# Tuning a nanobody against a YceI-like protein

The target was a protein from Halomonadaceae bacteria with a lipid/polyisoprenoid-binding YceI-like domain. The site was a largely helical surface rich in hydrophobic side chains, and the binder was a 118-residue nanobody.

Target sequence: MYEMKRMGRRAAGVVALGLAALPWAAQADWQLDPARSHVEATITEITSSGESVAHRHALKRMDGHIAEDGTLRLPVRLNQTDVLEQLGDLPPWMESLSDTELTTVVTQLDPSVLENLPVGESRTETLMLSVKDGDASQQEPLKVRFTRESEGEIRVRNAEAVALDGQVIMQNQTARTVLGLLGYQQIDDEVPVELDAVLVDR

Starting nanobody: QVKLEESGGGLVQAGGSLRLSCAASGRTLVFLYDGWFRQTPGKERELVAAILSIEGFTHYADSVKGRFTISRDNAKSTVYLQMNSLKPEDTAVYYCAADDVPEKKTYWGPGTQVTVSS

Structure prediction before any mutation:
Amino acid sequence: MYEMKRMGRRAAGVVALGLAALPWAAQADWQLDPARSHVEATITEITSSGESVAHRHALKRMDGHIAEDGTLRLPVRLNQTDVLEQLGDLPPWMESLSDTELTTVVTQLDPSVLENLPVGESRTETLMLSVKDGDASQQEPLKVRFTRESEGEIRVRNAEAVALDGQVIMQNQTARTVLGLLGYQQIDDEVPVELDAVLVDR
Amino acid sequence: QVKLEESGGGLVQAGGSLRLSCAASGRTLVFLYDGWFRQTPGKERELVAAILSIEGFTHYADSVKGRFTISRDNAKSTVYLQMNSLKPEDTAVYYCAADDVPEKKTYWGPGTQVTVSS
Repeated sequence: MYEMKRMGRRAAGVVALGLAALPWAAQADWQLDPARSHVEATITEITSSGESVAHRHALKRMDGHIAEDGTLRLPVRLNQTDVLEQLGDLPPWMESLSDTELTTVVTQLDPSVLENLPVGESRTETLMLSVKDGDASQQEPLKVRFTRESEGEIRVRNAEAVALDGQVIMQNQTARTVLGLLGYQQIDDEVPVELDAVLVDR
Repeated sequence: QVKLEESGGGLVQAGGSLRLSCAASGRTLVFLYDGWFRQTPGKERELVAAILSIEGFTHYADSVKGRFTISRDNAKSTVYLQMNSLKPEDTAVYYCAADDVPEKKTYWGPGTQVTVSS
């Protein structure tokens, strides 16, 4: 009994050394590479005559940082969308409009999922996306595939064909306003999306 | 067809207040902004205040900042301009405007006279 307690101290010392060696490797600072991170959505407008017209839209230059607790915040700004091209030349007093934050998408990912992913391997996760709508938030699941392409790069793609609910989108006041500026009064129930993003270790 | 009509103009003493209203009819599309402009004889129309369809964004000319407030009631399709601490320099014809991005067209009301006496 006594000798096992003393050997337990040696085992505790080995555990403490192992913990000291691991913490810095476990604190990789994963963030989106804006140059290689985008989402494409196909929004089908239902015209006043009942005709369905598909429009492809992109959210480009996605930027976000995965915190130590696994929280990822993705601010979505008007200038990351193609809406500004439809607005044309803006008066000088509207110069700050391009930087308007339309919403923030928040999701959670256990950091160990990324840390424990070997180079050349893939892992599928379902992310719960929280999208702000005034005082409320809307929850949307998105099934994504993480592929570790190198020590410092992880590619993120939707794991399967995925579509957002067009009726849920139209319940969001900011989304209705943006779609209205594009001239869309009614949209189809299905909004197919394609995610292609890169996380880099900084 | 979009039609805009102003009301609430008139004669007021300096330091007084007026509330202008702009009622819209035939509005089927989301506009980029609703705005108030004013014009004195021999000068171009100048922007006074604007409220964007994107929530939370308003703009004011420096000459009216802190005295005028633009607001919108979507249920009534009406835009307001609350004008406080009026000065003789605020005397003008006031026009409401709506900027229709899809049509690349600005709609104007016929204007309402505001006269501020010293």

Every structure and ranking here came from a prediction of the interface, and none was confirmed by experiment. Residues are numbered sequentially along each chain, not by an antibody scheme.

At the start, the nanobody's Tyr33, Leu47, Ala50, Leu52, Phe57 and His59 gathered around target Trp93. Its Val30 and Ile54 met target Leu181, and its Val101 reached target Leu87. Each variant made two swaps in the nanobody, starting from the best design so far, and was ranked against that design.

## Leu29→Asn and Val30→Tyr

In CDR1, Leu29 had no consistent partner, while Val30 rested against target Gly180 and Leu181. The variant ranked about the same and was not kept. Asn29 stayed unengaged, and Tyr30 traded target Leu181 for Gln185 while still meeting Gly180. Binder Leu52 also slipped off target Trp93, so gains and losses may have balanced.

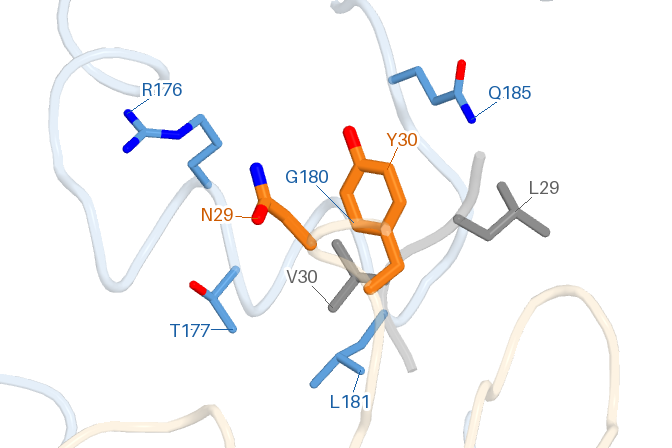
Leu29→Asn and Val30→Tyr, with old side chains gray, new ones orange, and target residues including Gly180, Leu181 and Gln185 blue. Only one of the repeated predictions is pictured each time, with dashes for its possible hydrogen bonds; the discussion ignores those that don't recur across predictions.

## Thr28→Arg and Leu29→Ile

Neither of these CDR1 residues had a lasting contact with the target. The ranking hardly moved, and the starting design stayed. Arg28 found no partner and Ile29 only grazed target Gln185, suggesting that this stretch lay at the rim of the interface.

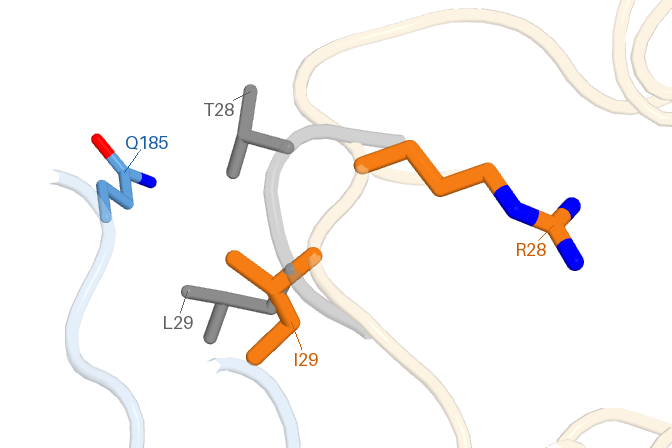
Thr28→Arg and Leu29→Ile beside target Gln185.

## Ser53→Tyr and Ile54→Gln

In CDR2, Ser53 brushed target Thr177 and Leu181, and Ile54 leaned on that same leucine. This pair ranked far worse, and the nanobody could no longer be placed reliably. Tyrosine may have crowded the target helix, or polar glutamine may have been a poor partner for leucine.

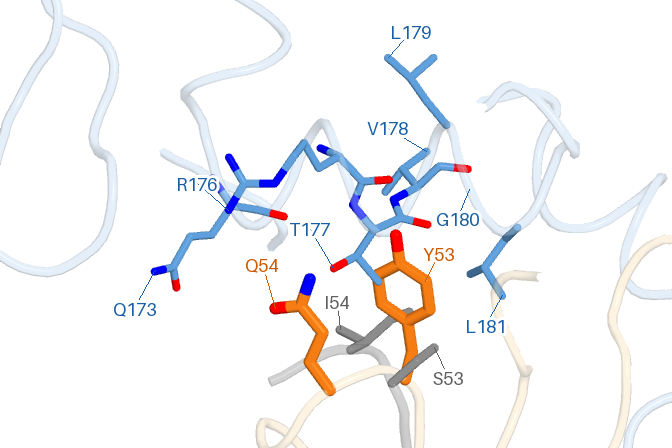
Ser53→Tyr and Ile54→Gln, laid onto the earlier pose near target Thr177 and Leu181.

## Ala50→Glu and Phe57→Lys

Ala50 and Phe57 in CDR2 both lay against target Trp93. With the two charges in place, the design ranked much worse and its position became uncertain. Burying charged groups beside a largely nonpolar indole ring was probably costly, though neither swap was tested alone.

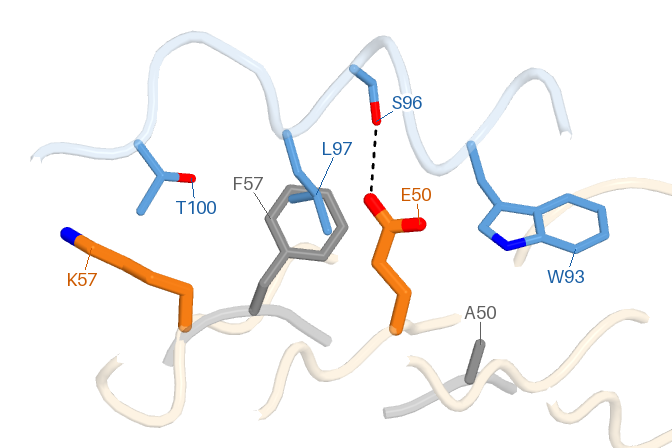
Ala50→Glu and Phe57→Lys near target Trp93, Leu97 and Thr100.

## Phe31→Leu and Tyr33→Met

Within CDR1, Phe31 only skimmed target Leu181, whereas Tyr33 pressed against target Trp93 and Met94. The result ranked far worse, with no dependable model of the complex. Both replacements were hydrophobic, so the size or flat shape of at least one ring may have mattered.

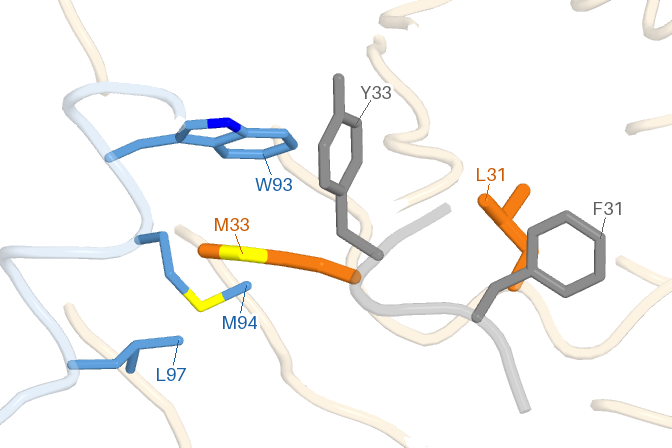
Phe31→Leu and Tyr33→Met with target Trp93, Met94 and Leu97.

## Tyr33→Gly and Phe57→Leu

Both original rings touched target Trp93, and Tyr33 also reached target Met94. Replacing them left the design ranking much worse, without a trustworthy placement. Glycine has no side chain and leucine no flat face, so the tryptophan probably lost much of its cover.

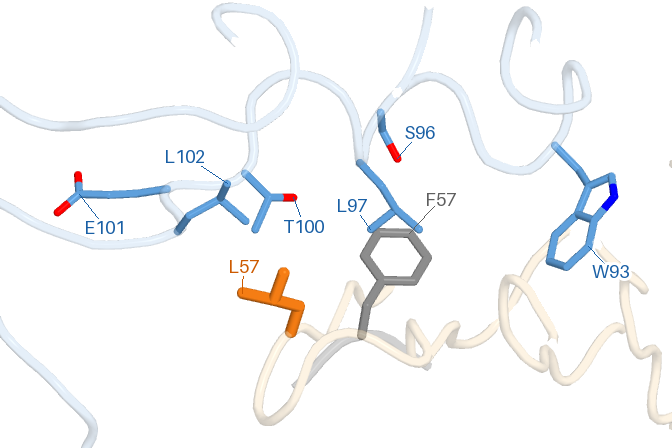
Phe57→Leu near target Trp93, Leu97 and Thr100.

## Ser53→Ala and Asp99→Leu

Ser53 lightly touched target Thr177 and Leu181, while Asp99 in CDR3 had no regular partner. The variant ranked better and became the best design so far, carrying both swaps forward.

Ala53 kept the serine's faint contacts. Leu99 settled against target Leu87, and binder Lys104 gained a contact with target Gln86. Exchanging a carboxylate for a hydrocarbon next to a leucine was the likeliest benefit, although the alanine may have contributed.

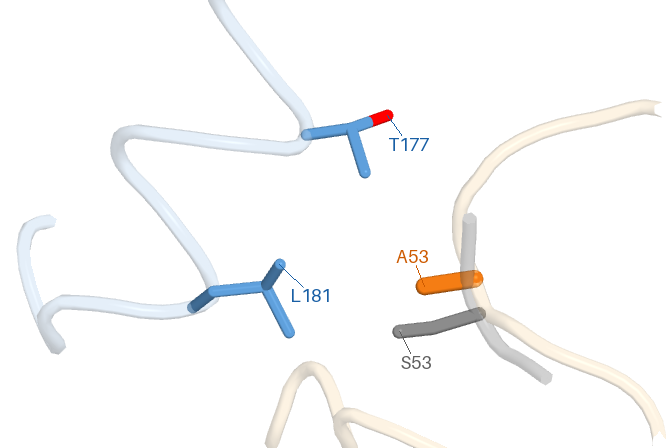
Ser53→Ala beside target Thr177 and Leu181.

## Asp34→Thr and Leu52→Phe

Asp34 in CDR1 made no persistent target contact, and Leu52 in CDR2 sat against target Leu97. Together the swaps ranked far worse, leaving the arrangement of the complex in doubt. The contacts did not explain the drop or show which swap lay behind it.

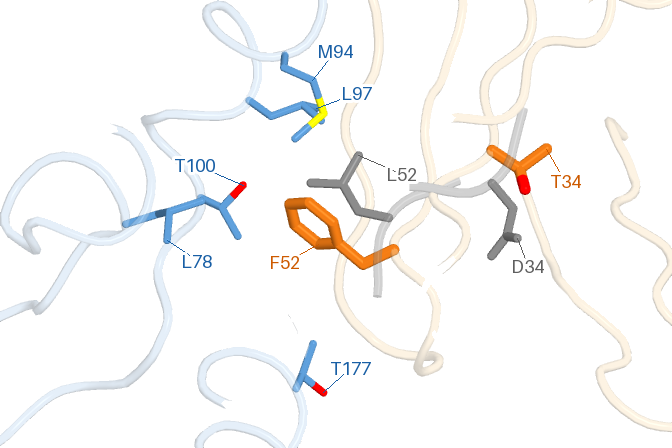
Asp34→Thr and Leu52→Phe with target Met94, Leu97 and Thr100.

## Thr28→Lys and Val101→Pro

By now the backbone of Thr28 hydrogen-bonded to target Gln185, and Val101 in CDR3 touched target Gln86 and Leu87. This variant ranked worse. Lys28 merely brushed target Gln185, and Pro101 kept only target Leu87. Binder Leu99 and Lys104 also lost their packing, so proline may have reshaped CDR3.

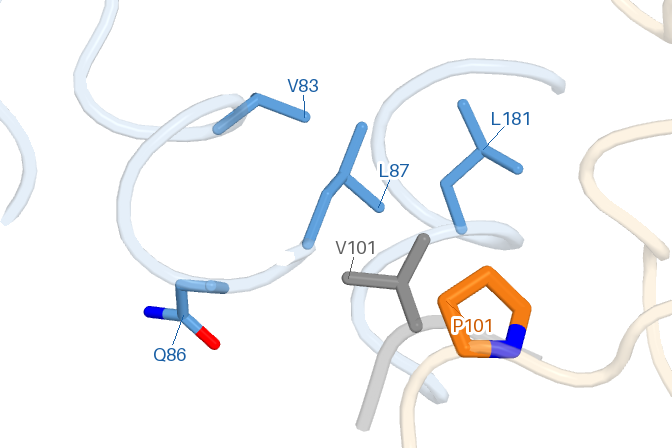
Val101→Pro near target Val83, Gln86 and Leu87.

## Tyr33→Gly and Leu99→Ala

Tyr33 covered target Trp93 and Met94, and Leu99 met target Leu87. Trimming both gave a design that ranked much worse.

The nanobody shifted, leaving Gly33 only faintly touching the old partners and bringing Ala99 to target Pro91 and Trp93. In the framework, Phe37 replaced Leu47 at that tryptophan, while CDR1 lost contacts with target Gly180 and Leu181. The larger side chains had probably helped hold the original orientation.

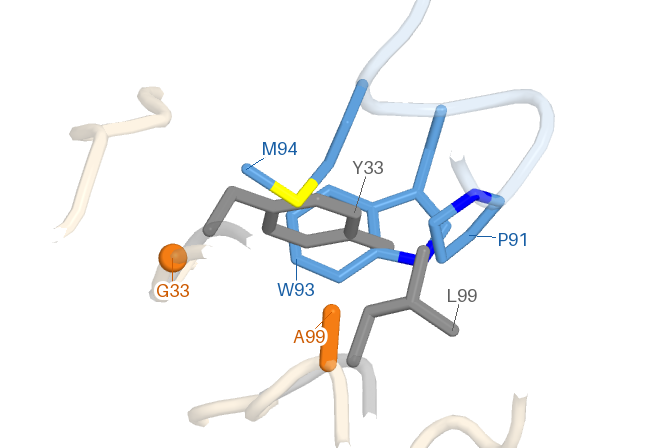
Tyr33→Gly and Leu99→Ala near target Pro91, Trp93 and Met94, with the old binder laid onto the new pose.

## Phe31→Leu and Lys104→Phe

Phe31 grazed target Leu181, while Lys104 in CDR3 lay along target Gln86 and hydrogen-bonded to its backbone. The ranking was far worse, and no clear placement emerged. A phenylalanine side chain cannot make that hydrogen bond, but Phe31→Leu, seen in an earlier steep drop, was also suspect.

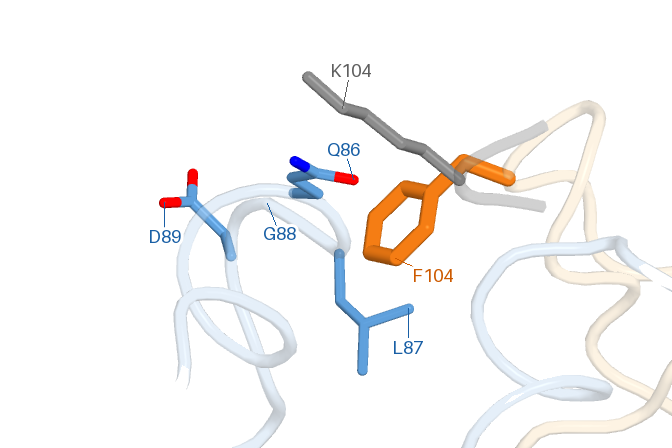
Lys104→Phe beside target Gln86, Leu87 and Asp89.

## Val30→Phe and Phe31→Glu

Val30 nestled against target Gly180 and Leu181, with Phe31 just reaching the leucine. The variant ranked much worse and could not be positioned with confidence. Since position 30 had tolerated tyrosine in another pairing, trading the ring at 31 for a charge seemed the likelier cause.

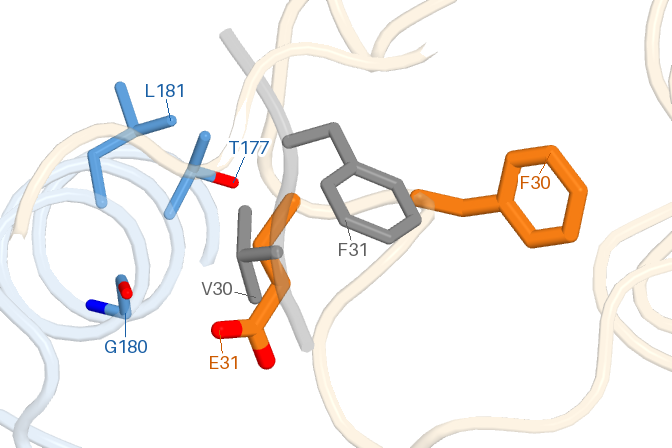
Val30→Phe and Phe31→Glu, overlaid on the earlier pose by target Thr177, Gly180 and Leu181.

## Leu99→Pro and Pro102→Asp

In CDR3, Leu99 contacted target Leu87 and Pro102 contacted target Leu182. This combination ranked far worse. Pro99 had no stable partner, and Asp102 only skimmed target Gly183. Binder Ile54 and Lys104 also lost their packing against target Leu102 and Gln86, respectively. Lost hydrophobic contact, perhaps with an altered loop shape, was a plausible cause.

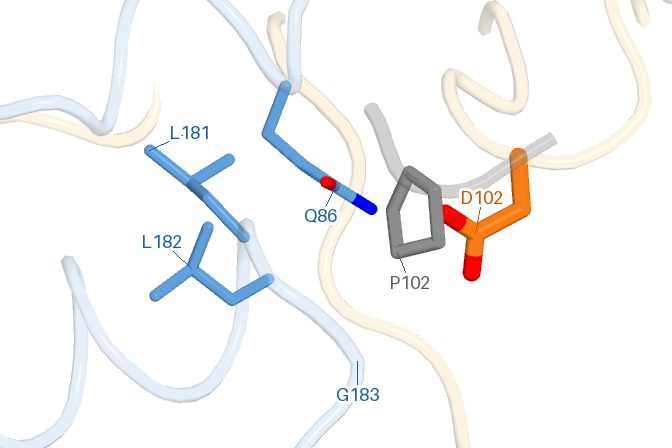
Pro102→Asp near target Leu181, Leu182 and Gly183.

## Val30→Leu and Ala50→Tyr

Val30 touched target Gly180 and Leu181, and the methyl group of Ala50 met target Trp93. Enlarged at both positions, the design ranked much worse, with an unreliable predicted complex. Like glutamate before it, tyrosine at 50 may have intruded on the tryptophan's space.

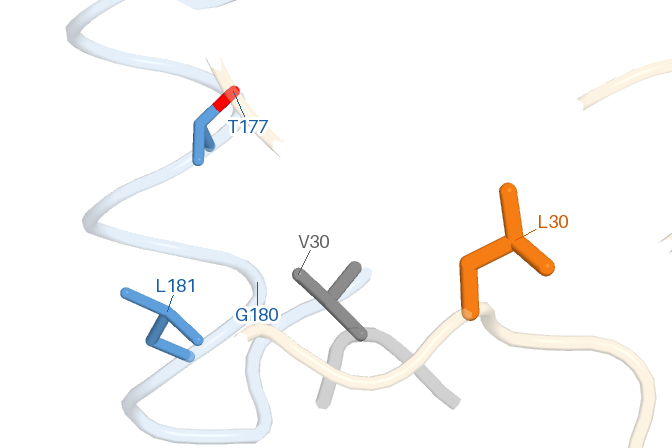
Val30→Leu, superimposed on the earlier pose beside target Thr177, Gly180 and Leu181.

## His59→Met and Pro102→Trp

His59 in CDR2 flanked target Trp93, and Pro102 rested on target Leu182. The pair ranked far worse and yielded no convincing placement. Methionine may have lost a useful contact between rings, or tryptophan may have fitted poorly where compact proline had sat.

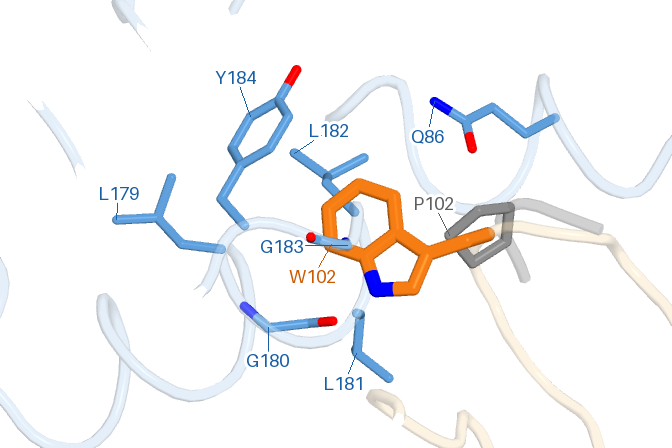
Pro102→Trp, laid onto the earlier pose near target Leu182, Gly183 and Tyr184.

## Leu52→Phe and Glu55→Tyr

In CDR2, Leu52 touched target Leu97, while Glu55 made only glancing contact with target Gln173. With two new rings the design ranked better, and both swaps passed into the best design so far.

Phe52 spanned target Trp93, Met94 and Leu97. Tyr55 lay against target Thr100 and hydrogen-bonded to the backbone of target Glu101 and Leu102. Broader hydrophobic cover and the new polar anchor could both have helped. The earlier drop involving Leu52→Phe may therefore have come from Asp34→Thr, or phenylalanine may have needed Tyr55 alongside it.

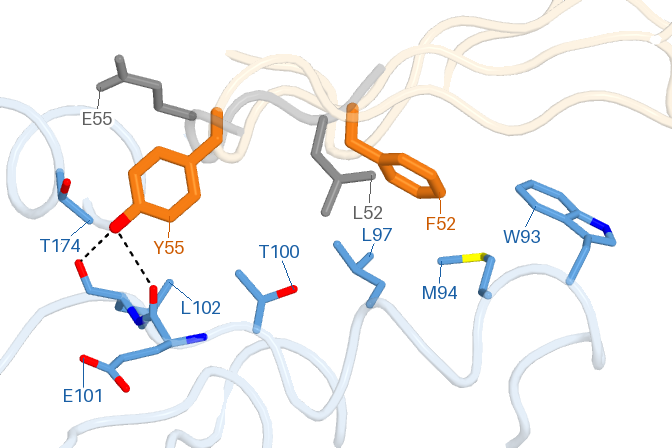
Leu52→Phe and Glu55→Tyr with target Trp93, Met94, Leu97, Thr100, Glu101 and Leu102.

## Tyr55→Glu and Pro102→Arg

Tyr55 engaged the target from Thr100 to Leu102, and Pro102 still met target Leu182. The variant ranked much worse, and its orientation was unresolved. Restoring glutamate presumably gave up the tyrosine's contacts, while arginine brought a flexible, charged chain toward a leucine.

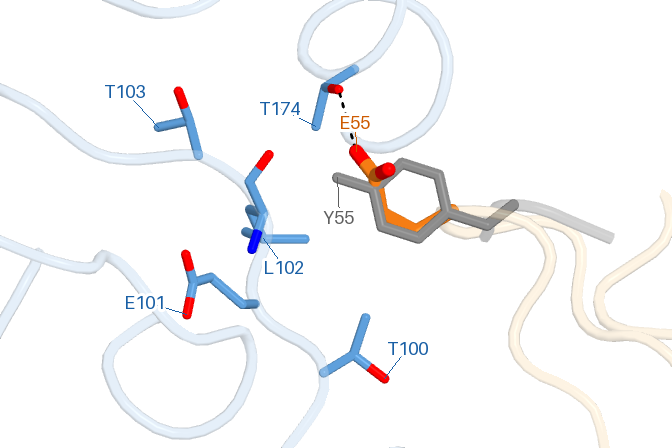
Tyr55→Glu beside target Thr100, Glu101 and Leu102.

## Arg27→Leu and Pro102→Asn

Arg27 in CDR1 had no sustained target contact, whereas Pro102 leaned on target Leu182. These swaps ranked far worse, with no secure placement. Every variant replacing Pro102 had dropped sharply, suggesting that its nonpolar ring or rigid backbone mattered, although a second swap always came with it.

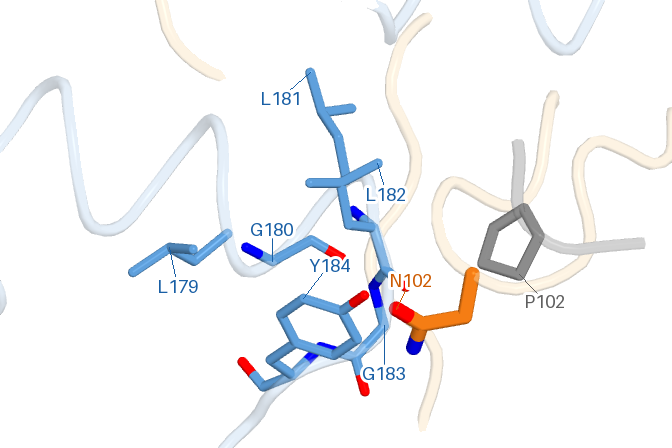
Pro102→Asn, overlaid on the earlier pose near target Leu181, Leu182 and Gly183.

## The final design: Leu52→Phe, Ser53→Ala, Glu55→Tyr and Asp99→Leu

The best design overall combined these four swaps. It ranked far better than the start, and its interface was predicted with confidence.

Final nanobody: QVKLEESGGGLVQAGGSLRLSCAASGRTLVFLYDGWFRQTPGKERELVAAIFAIYGFTHYADSVKGRFTISRDNAKSTVYLQMNSLKPEDTAVYYCAALDVPEKKTYWGPGTQVTVSS

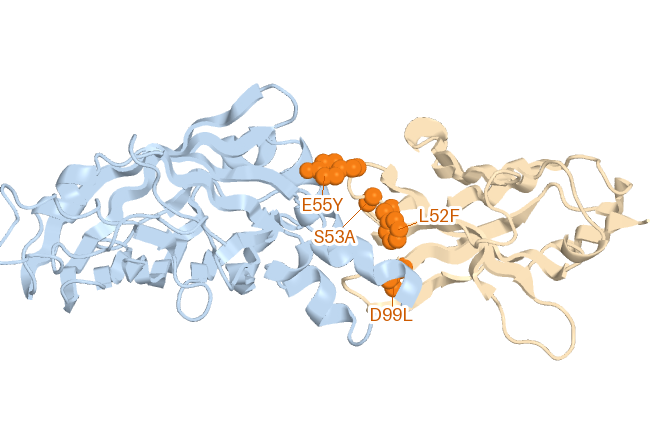
The final complex, with the target pale blue, the binder pale orange and the changed side chains as orange spheres.

## What this target wants from a binder

The predictions favored close hydrophobic packing in three areas. Target Trp93 was surrounded by the binder's Tyr33, Leu47, Ala50, Phe52 and His59, a mix of rings and aliphatic groups with a small residue at 50. Target Leu181 and Leu182 took the nonpolar side chains of binder Val30, Leu32, Ile54 and Pro102. Target Leu87 paired with binder Leu99 and Val101.

Beside these patches, the predictions favored a tyrosine at binder position 55, able both to pack and to hydrogen-bond to the target backbone, and a retained Lys104 next to target Gln86. They also supported keeping binder Phe31 and Asp34, despite their sparse contacts.

Variants ranked worse when they put charges against the hydrophobic patches, enlarged binder position 50 or 53, removed the ring at 31 or 33, added proline at 99 or 101, or replaced Pro102. Because the swaps came in pairs, each of these single-position preferences remains an inference.